Nanobody replacements against a GPW/gp25 family protein

The target is a GPW/gp25 family protein from Hyphomicrobiales: MQIAFPYTFDANRSTALAIGPAHVRQMLEQLLFTMPGERVNRPDFGCGIQRMVFAPQSTEVMATLQALVESEIHRWMGDVISLRKLEVFSEDATLRVLLEYQLPRDNTVRAERFERTV

The starting binder is a nanobody (VHH): QVQLVESGGGLVQPGGSLRLSCVDSRSSFRVLISNWYRQAPGKERELVAALVSDGYTKYADSVKGRFTISRDNAKNTVYLQMRDLKPEDTAVYYCNLVYEDNFEFGPWGQGTQVTVSS

Computed backbone of the complex, before any changes:
Amino acid sequence: MQIAFPYTFDANRSTALAIGPAHVRQMLEQLLFTMPGERVNRPDFGCGIQRMVFAPQSTEVMATLQALVESEIHRWMGDVISLRKLEVFSEDATLRVLLEYQLPRDNTVRAERFERTV
Amino acid sequence: QVQLVESGGGLVQPGGSLRLSCVDSRSSFRVLISNWYRQAPGKERELVAALVSDGYTKYADSVKGRFTISRDNAKNTVYLQMRDLKPEDTAVYYCNLVYEDNFEFGPWGQGTQVTVSS
């Protein structure tokens, strides 16, 4: 990782130190699609959300899934973003995830789309 | 075989309290998410509260501050403590669990009726 500008090794860091939108998207992708146990040094990291591709598409299932993703974001990314909205769809073995979130540092609201074919 | 037994419902006056229980007979499975849902007459079943195994909780807006979900792992029991009950809380309450091993939503039980009426 390059040293972030304007602060190198940044002694005055905030919770979102030198993290740009592309990096946040990458963190979210890893959080959503990493299976628990996949990371040796953080075996409890990851939603493994692709497991939902074969789940019933009901309001109950989606509400429960949102609670899981909120929990993981709060645990691993709570100082980076605030989740605003989550929608998860499954069609033809493809899982689509729509996320809307806010960056607390500058109040920017972003929407991201993720796709995984299983 | 999945067997969830809800209990603790009843008739209560507005402002009253009830504690619902949900016993899971399968003690060898690790629970990832514990949920309480409710279904009022003529309405869709809605998520009331969710408890993720890491301690994160999520509540429906209509019950925040009045309901508390908890789990006693030693007893394989999920609780919903309901306080300041209102007529709109009248519904059949169901628990449902998501297990780490198979990440599947089990069949629904018969539920427990909660009626809030003066």
């Amino acid at each position: 990782m390059q040293i972030a500008f304007p602060y190198t090794f940044d002694a005055n860091r905030s919770t979102a130190l030198a993290i740009g939108p592309a990096h946040v998207r990458q963190m979210l992708e890893q959080l959503l699609f990493t299976m628990p146990g996949e990371r040796v040094n953080r075996p409890d990291f990851g939603c493994g959300i692709q497991r939902m591709v074969f789940a019933p598409q009901s309001t109950e299932v989606m509400a429960t899934l949102q609670a899981l993703v909120e929990s993981e974001i709060h645990r691993w990314m709570g100082d980076v973003i605030s989740l605003r909205k989550l929608e998860v769809f499954s069609e033809d073995a493809t899982l689509r995830v729509l996320l809307e979130y806010q960056l607390p540092r500058d109040n920017t609201v972003r929407a991201e789309r993720f796709e995984r074919t299983v | 075989q999945v067997q969830l037994v809800e209990s603790g419902g009843g008739l209560v006056q507005p402002g009253g309290s009830l504690r619902l229980s949900c016993v899971d007979s399968r003690s060898s499975f690790r629970v990832l998410i514990s949920n309480w849902y409710r279904q009022a007459p003529g309405k869709e079943r809605e998520l009331v509260a969710a408890l993720v195994s890491d301690g994160y909780t999520k509540y429906a807006d209509s019950v925040k501050g009045r309901f508390t979900i908890s789990r006693d792992n030693a007893k394989n029991t999920v609780y919903l403590q309901m306080r300041d009950l209102k007529p709109e809380d009248t519904a059949v309450y169901y628990c449902n669990l998501v297990y780490e091993d198979n990440f599947e939503f089990g069949p629904w039980g018969q539920g427990t009726q909660v009626t809030v009426s003066s």

The site is mostly helical, centred on the target's stretch from Thr59 to Arg75, with Arg51 and Met52 alongside. Numbering is sequential along each chain, rather than by an antibody scheme. Binder framework residues Tyr37, Arg45 and Trp108 gather around target Glu60. Ile33 in the binder's CDR1 loop, with Phe103 and Phe105 in CDR3, covers a largely nonpolar patch that includes target Met52, Val61, Thr64 and Leu68. CDR2 meets the more polar surface around target Glu70, Ser71 and His74.

All structures and binding outcomes described here are computed, not measured.

Design 1. D54E+Y56V alters CDR2. Binder Asp54 hydrogen-bonds to target Ser71 near the like-charged Glu72, while binder Tyr56 hydrogen-bonds to target Glu70 and lies against Glu70, Ser71 and His74. Predicted binding is far weaker than at the start, with no reliable placement on the target. Valine lacks tyrosine's reach and hydroxyl, but either replacement could be responsible.

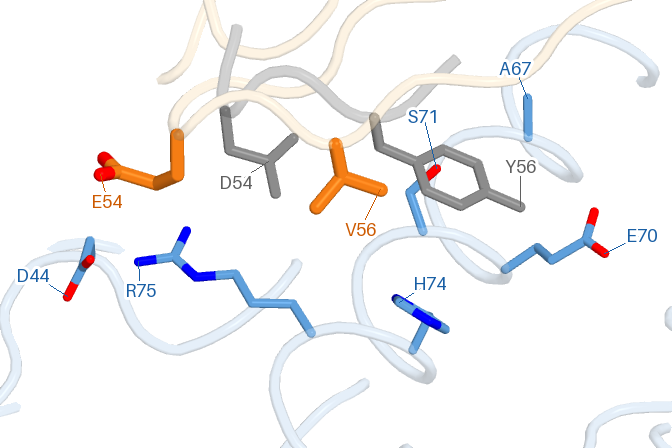
D54E+Y56V near target Glu70, Ser71 and His74, with old side chains gray, new ones orange and target residues blue. The close-ups each come from a single predicted structure, whose polar contacts are dashed; the text counts only contacts that most of the models share.

Design 2. A50F+Y56K enlarges binder Ala50, which only grazes target Ala67, and replaces the tyrosine beside target Glu70 with lysine. The design underperforms the start by a wide margin in silico, and its binding geometry is uncertain. Crowding by phenylalanine and loss of the tyrosine ring are both plausible causes.

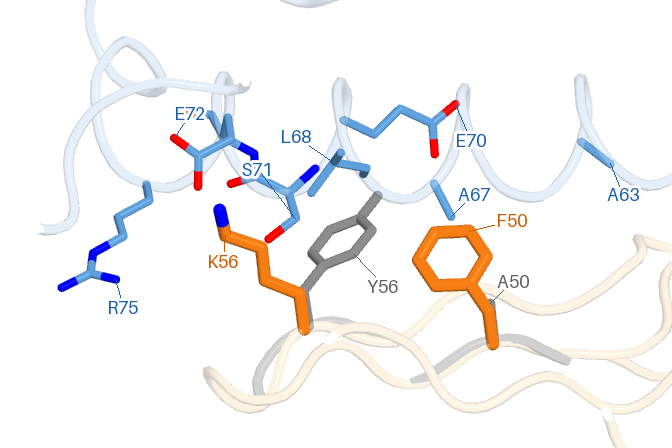
A50F+Y56K overlaid on the earlier pose, near target Ala67, Leu68 and Glu70.

Design 3. Y56R alone exchanges the ring lying along target Glu70, Ser71 and His74 for a long, positive side chain. Predicted binding is greatly reduced, and no dependable complex emerges. Arginine could in principle pair with target Glu70, so opposite charge appears to be a poor substitute for tyrosine's fit.

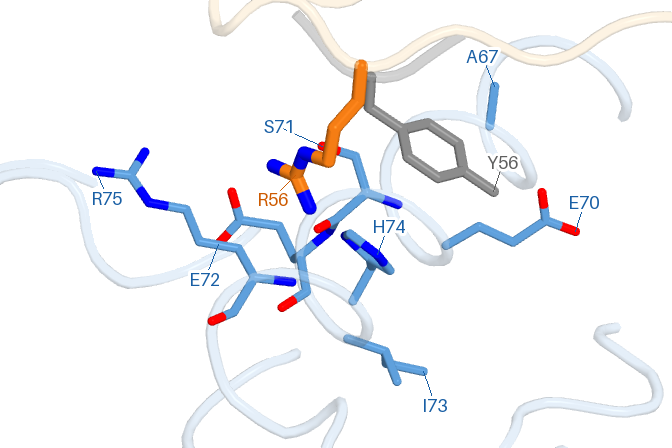
Y56R overlaid on the earlier pose, near target Glu70, Ser71 and His74.

Design 4. Y56H puts a smaller aromatic ring where tyrosine hydrogen-bonds to target Glu70. Predicted binding is much weaker, leaving the new contacts unresolved. Histidine may be too short or too polar to reproduce both the bond and the packing.

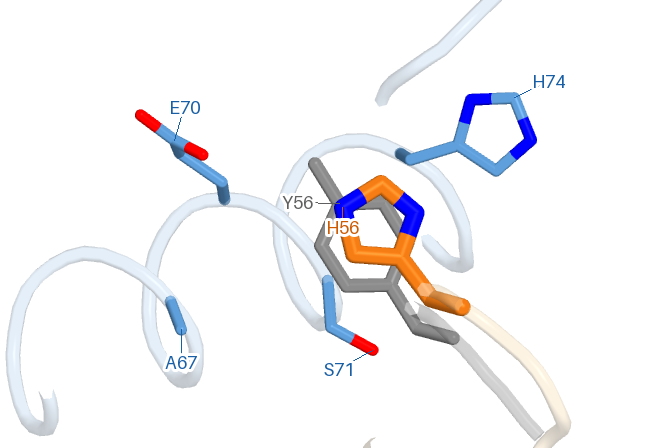
Y56H beside target Ala67, Glu70, Ser71 and His74.

Design 5. D54P+K58N replaces the aspartate bonded to target Ser71 and binder Lys58, which rests on target Ala67 and forms a salt bridge with Glu70. The pair markedly underperforms in silico, with no settled orientation. Proline may distort CDR2, and neutral asparagine cannot keep the salt bridge, but these effects are not separated.

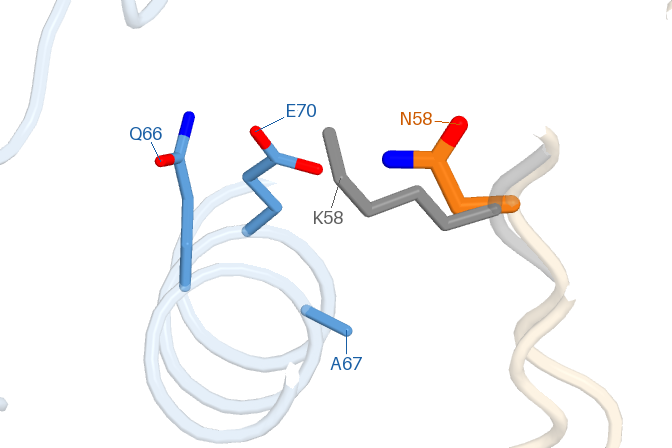
K58N overlaid on the earlier pose, near target Gln66, Ala67 and Glu70.

Design 6. Y56D+F103Y changes the tyrosine at target Glu70 and adds a hydroxyl to binder Phe103, which contacts target Arg51, Met52 and Leu68. Predicted binding falls sharply, and the interface cannot be modelled with confidence. Aspartate probably loses packing while bringing a repulsive charge toward target Glu70; the share of F103Y is unclear here.

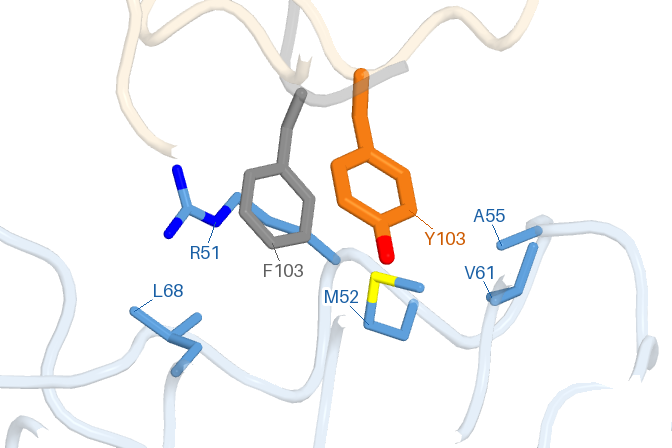
F103Y overlaid on the earlier pose, near target Arg51, Met52 and Leu68.

Design 7. Y56L+F105L substitutes leucine for the tyrosine at target Glu70 and for binder Phe105, which covers target Met52, Val61 and Thr64. Predicted binding is far weaker, so the start remains the best design so far. No trustworthy contacts emerge, but hydrophobicity alone seems insufficient at one or both positions.

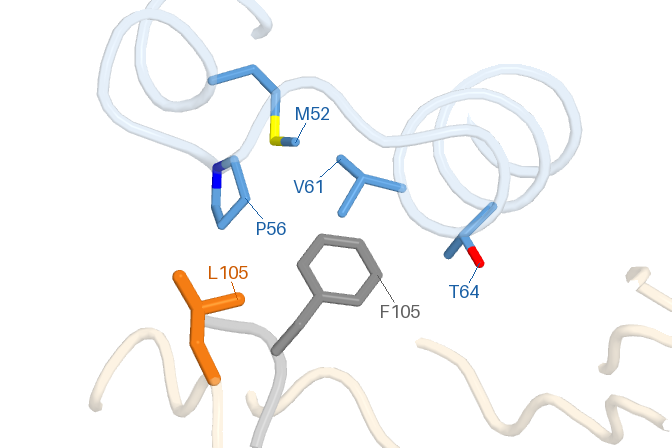
F105L overlaid on the earlier pose, near target Met52, Val61 and Thr64.

Design 8. I33S+V98T introduces small polar side chains. Binder Ile33 sits against target Thr64 and Leu68, while Val98 in CDR3 just brushes Thr64. The design outperforms the start in silico and becomes the best design so far. Ser33 makes only light contact, and Thr98 now rests on target Leu68. Binder Asn35 loses its hydrogen bond and packing with target Thr64, and binder Tyr37 loses its bond to the target's Glu60 backbone. Less bulk may let the helix settle differently, though neither replacement can be credited alone.

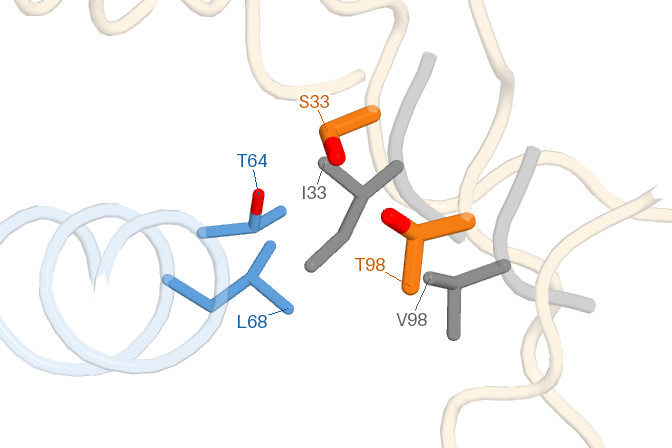
I33S+V98T facing target Thr64 and Leu68.

Design 9. F103Y, made on design 8, extends a ring that now touches target Arg51, Met52, Leu65 and Leu68. Predicted binding is essentially unchanged, and the replacement is not kept. Tyrosine preserves that packing and adds hydrogen bonds to target Arg51 and the Cys47 backbone. These may only repay the cost of taking the hydroxyl out of water.

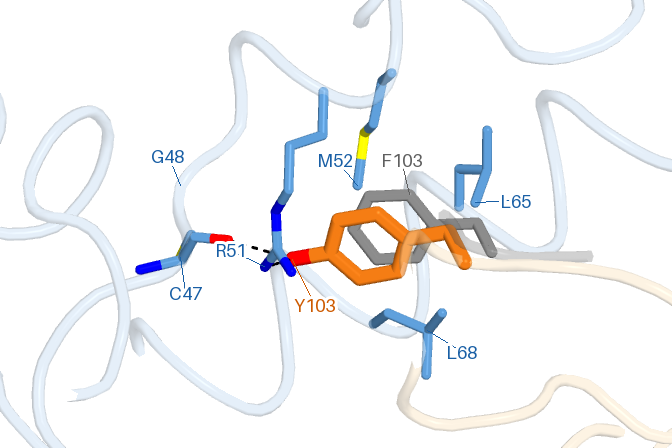
F103Y among target Cys47, Arg51, Met52, Leu65 and Leu68.

Design 10. Y56R+T98Y replaces the tyrosine bonded to target Glu70 and enlarges the threonine touching target Leu68. Against design 8, predicted binding is greatly reduced, with no clear docking arrangement. Y56R is damaging by itself in design 3, so this says little about tyrosine at position 98.

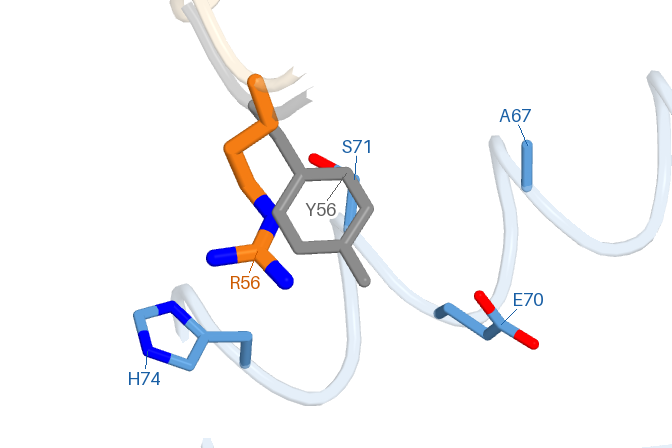
Y56R beside target Ala67, Glu70, Ser71 and His74.

Design 11. L32Q+V52F changes two binder neighbours of target Leu68: Leu32 in CDR1 and Val52 in CDR2, which also meets target Ser71. The design heavily underperforms in silico and cannot be placed reliably. Glutamine may weaken a nonpolar contact, phenylalanine may crowd the helix, or both.

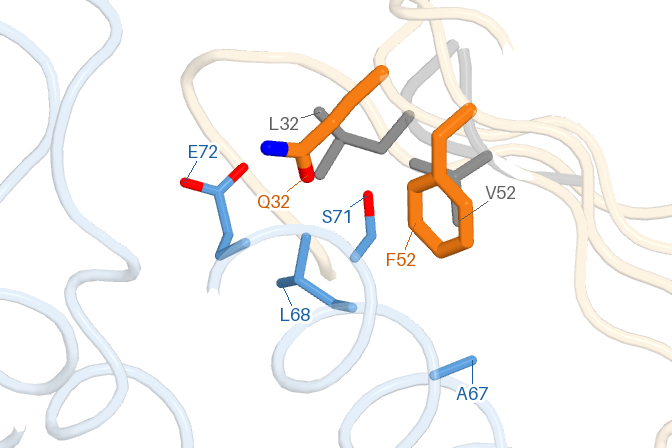
L32Q+V52F near target Ala67, Leu68, Ser71 and Glu72.

Design 12. S28I replaces a CDR1 serine that has no persistent contact with the target. Predicted binding stays about the same, and serine is retained. Isoleucine finds no lasting partner either, probably because this position lies outside the interface.

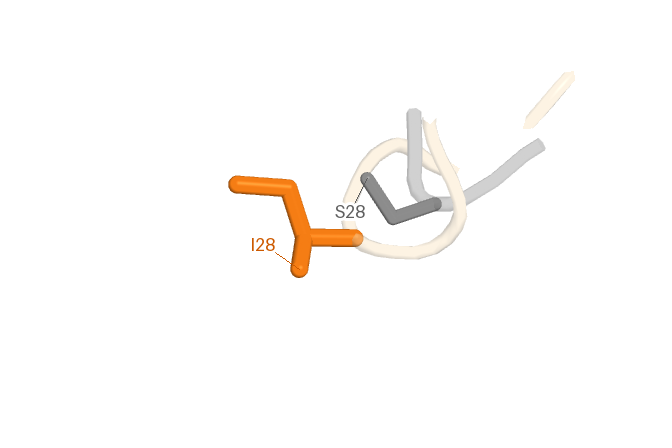
S28I, with no target residue close enough to be drawn.

Design 13. F103L+F105Y alters both CDR3 phenylalanines. In design 8, Phe103 covers target Arg51, Met52, Leu65 and Leu68, and Phe105 covers target Val61 and Thr64. Predicted binding is much weaker. Leu103 no longer reaches target Leu65 or Leu68, and Tyr105 keeps only Val61. Thinner coverage of the nonpolar patch is the likely reason, with each replacement's share unknown.

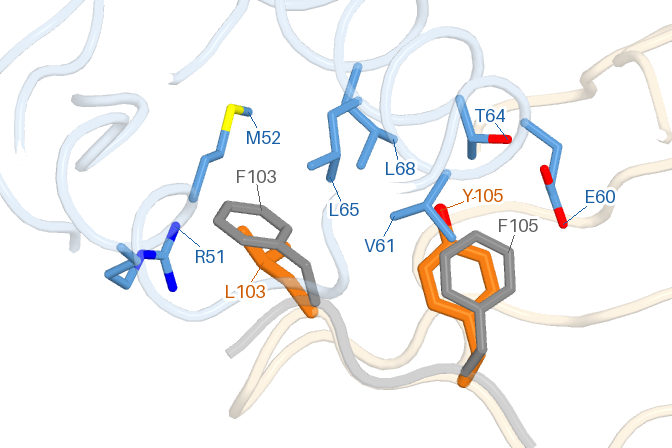
F103L+F105Y over target Arg51, Met52, Val61, Thr64, Leu65 and Leu68.

Design 14. Y56S keeps a hydroxyl but removes the ring that lies on target Glu70, Ser71 and His74. Predicted binding drops steeply, and the bound arrangement is undetermined. A hydroxyl so close to the backbone presumably cannot span the same distance or replace the ring's surface.

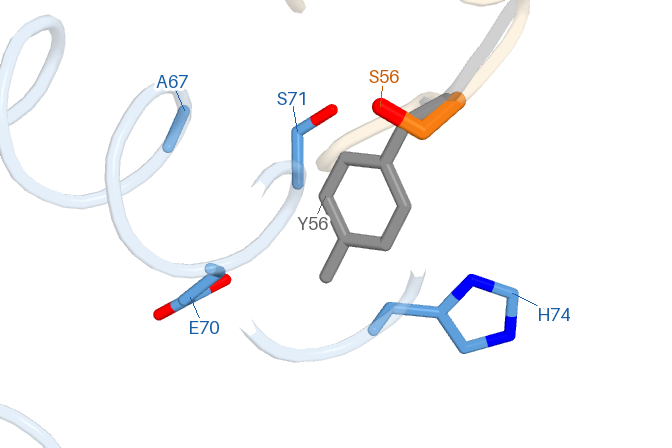
Y56S overlaid on the earlier pose, near target Glu70, Ser71 and His74.

Design 15. T98S removes a methyl group from the binder threonine resting on target Leu68. Predicted binding is weaker. Serine only skims target Thr64 and Leu68, although binder Tyr37 regains its hydrogen bond to the target's Glu60 backbone. The methyl's packing appears to be worth more than that recovered bond.

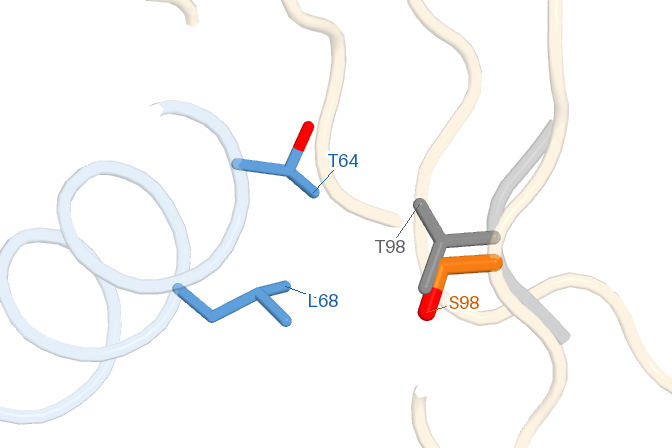
T98S facing target Thr64 and Leu68.

Design 16. S33I+G106A restores isoleucine where binder Ser33 lightly touches target Thr64 and Leu68, and replaces CDR3 Gly106, which has no regular target partner. The pair falls far behind design 8 in silico, without a convincing complex. Isoleucine may fit poorly alongside Thr98, or alanine may disturb CDR3; the contacts cannot decide this.

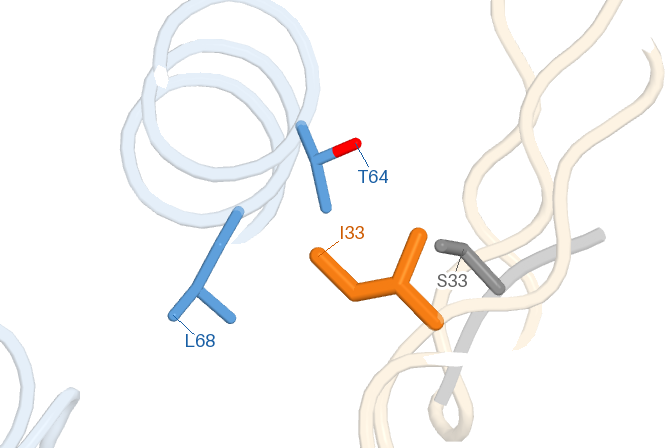
S33I facing target Thr64 and Leu68.

Design 17. L32Y+Y56K enlarges the leucine on target Leu68 and replaces the tyrosine bonded to target Glu70. Predicted binding is far weaker, with the binder's position uncertain, and design 8 remains the best design so far. Losing Tyr56 could account for this, so L32Y cannot be judged separately.

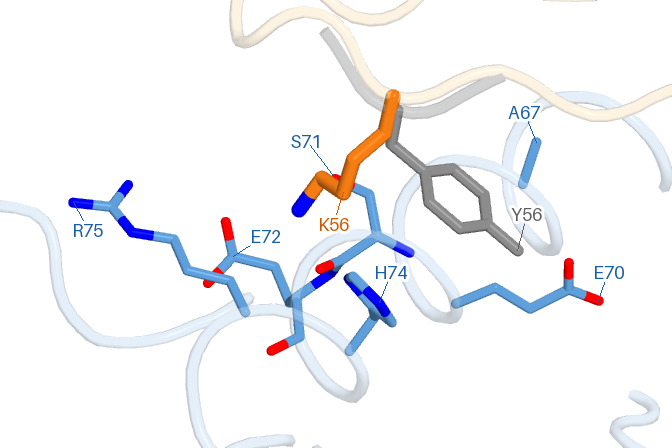
Y56K overlaid on the earlier pose, near target Glu70, Ser71 and His74.

Design 18. D54W puts a large aromatic side chain in place of the CDR2 aspartate that hydrogen-bonds to target Ser71. Predicted binding is stronger, making this the best design so far. Tryptophan gives up that bond and lies against target Ser71 and Arg75. Its broad ring suits the long arginine side chain, and this added packing probably outweighs the lost polar contact.

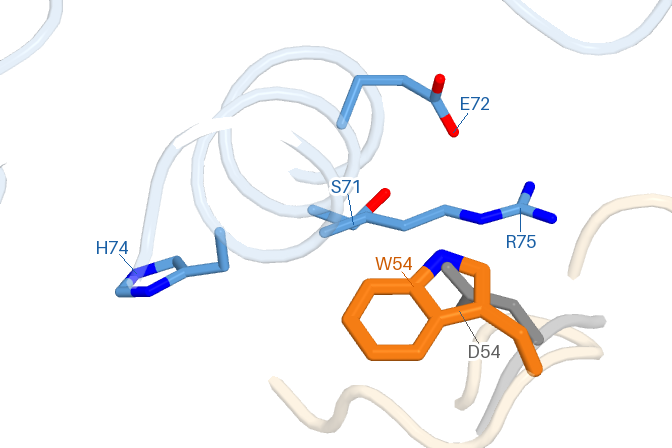
D54W near target Ser71, Glu72, His74 and Arg75.

Design 19. S53D+G106S changes Ser53 in CDR2 and Gly106 in CDR3, neither of which consistently touches the target. Predicted binding is improved over design 18, and both replacements are kept. The new residues make no sustained target contact either, but binder Trp54 gains a hydrogen bond to target Ser71. An indirect adjustment of loop shape is plausible, and it could come from either replacement.

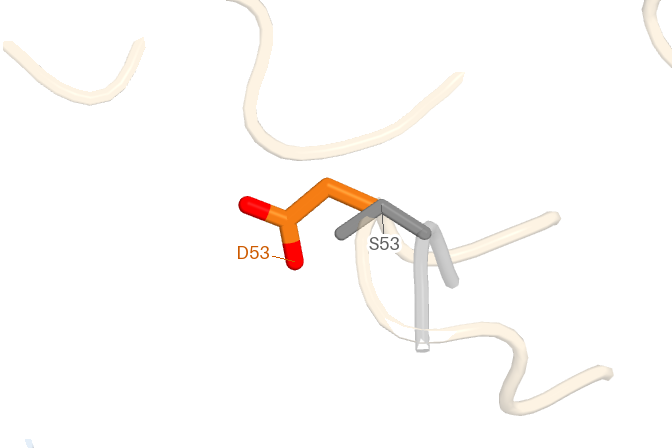
S53D, with no target residue close enough to be drawn.

The best design overall is design 19, which carries I33S+S53D+D54W+V98T+G106S. Its interface is modelled with confidence, and its predicted binding is far stronger than that of the start.

Its sequence is: QVQLVESGGGLVQPGGSLRLSCVDSRSSFRVLSSNWYRQAPGKERELVAALVDWGYTKYADSVKGRFTISRDNAKNTVYLQMRDLKPEDTAVYYCNLTYEDNFEFSPWGQGTQVTVSS

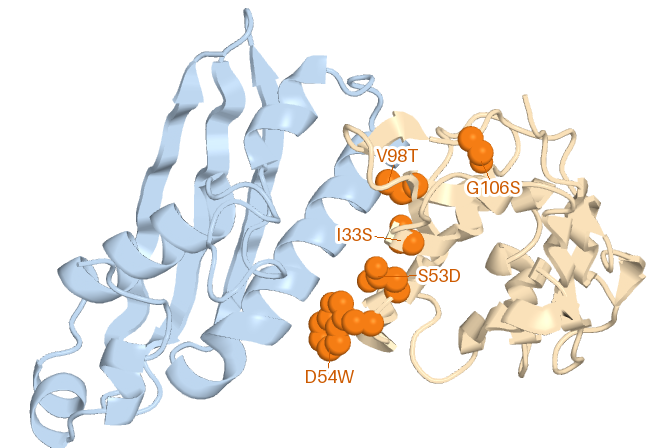
The whole final complex, with the target pale blue, the binder pale orange and side chains that differ from the start as orange spheres.

For this target, the predictions favor aromatic side chains in CDR2 along target Glu70 to Arg75. Binder Tyr56 has the clearest support, combining a ring with a hydroxyl that reaches target Glu70. Arginine, histidine and serine each greatly reduce predicted binding there, while phenylalanine and tryptophan are untested. Binder Trp54 extends the packing to target Arg75, and binder Lys58 supplies a salt bridge to Glu70, though its value is not isolated.

Over the nonpolar patch, the predictions favor rings at binder positions 103 and 105, with phenylalanine and tyrosine about equal at 103. Around target Leu68, they favor binder Leu32, Val52 and the compact pairing of Ser33 with Thr98, where threonine does better than serine at 98. Framework residues Tyr37, Arg45 and Trp108 remain around target Glu60 but are never varied, and binder Asp53 with Ser106 appears to help indirectly. The changes to avoid are trading Tyr56 for a charged or smaller side chain, thinning the CDR3 packing and, less certainly, adding bulk at binder positions 33, 50 or 52. Extra hydrogen bonds alone do not ensure stronger predicted binding.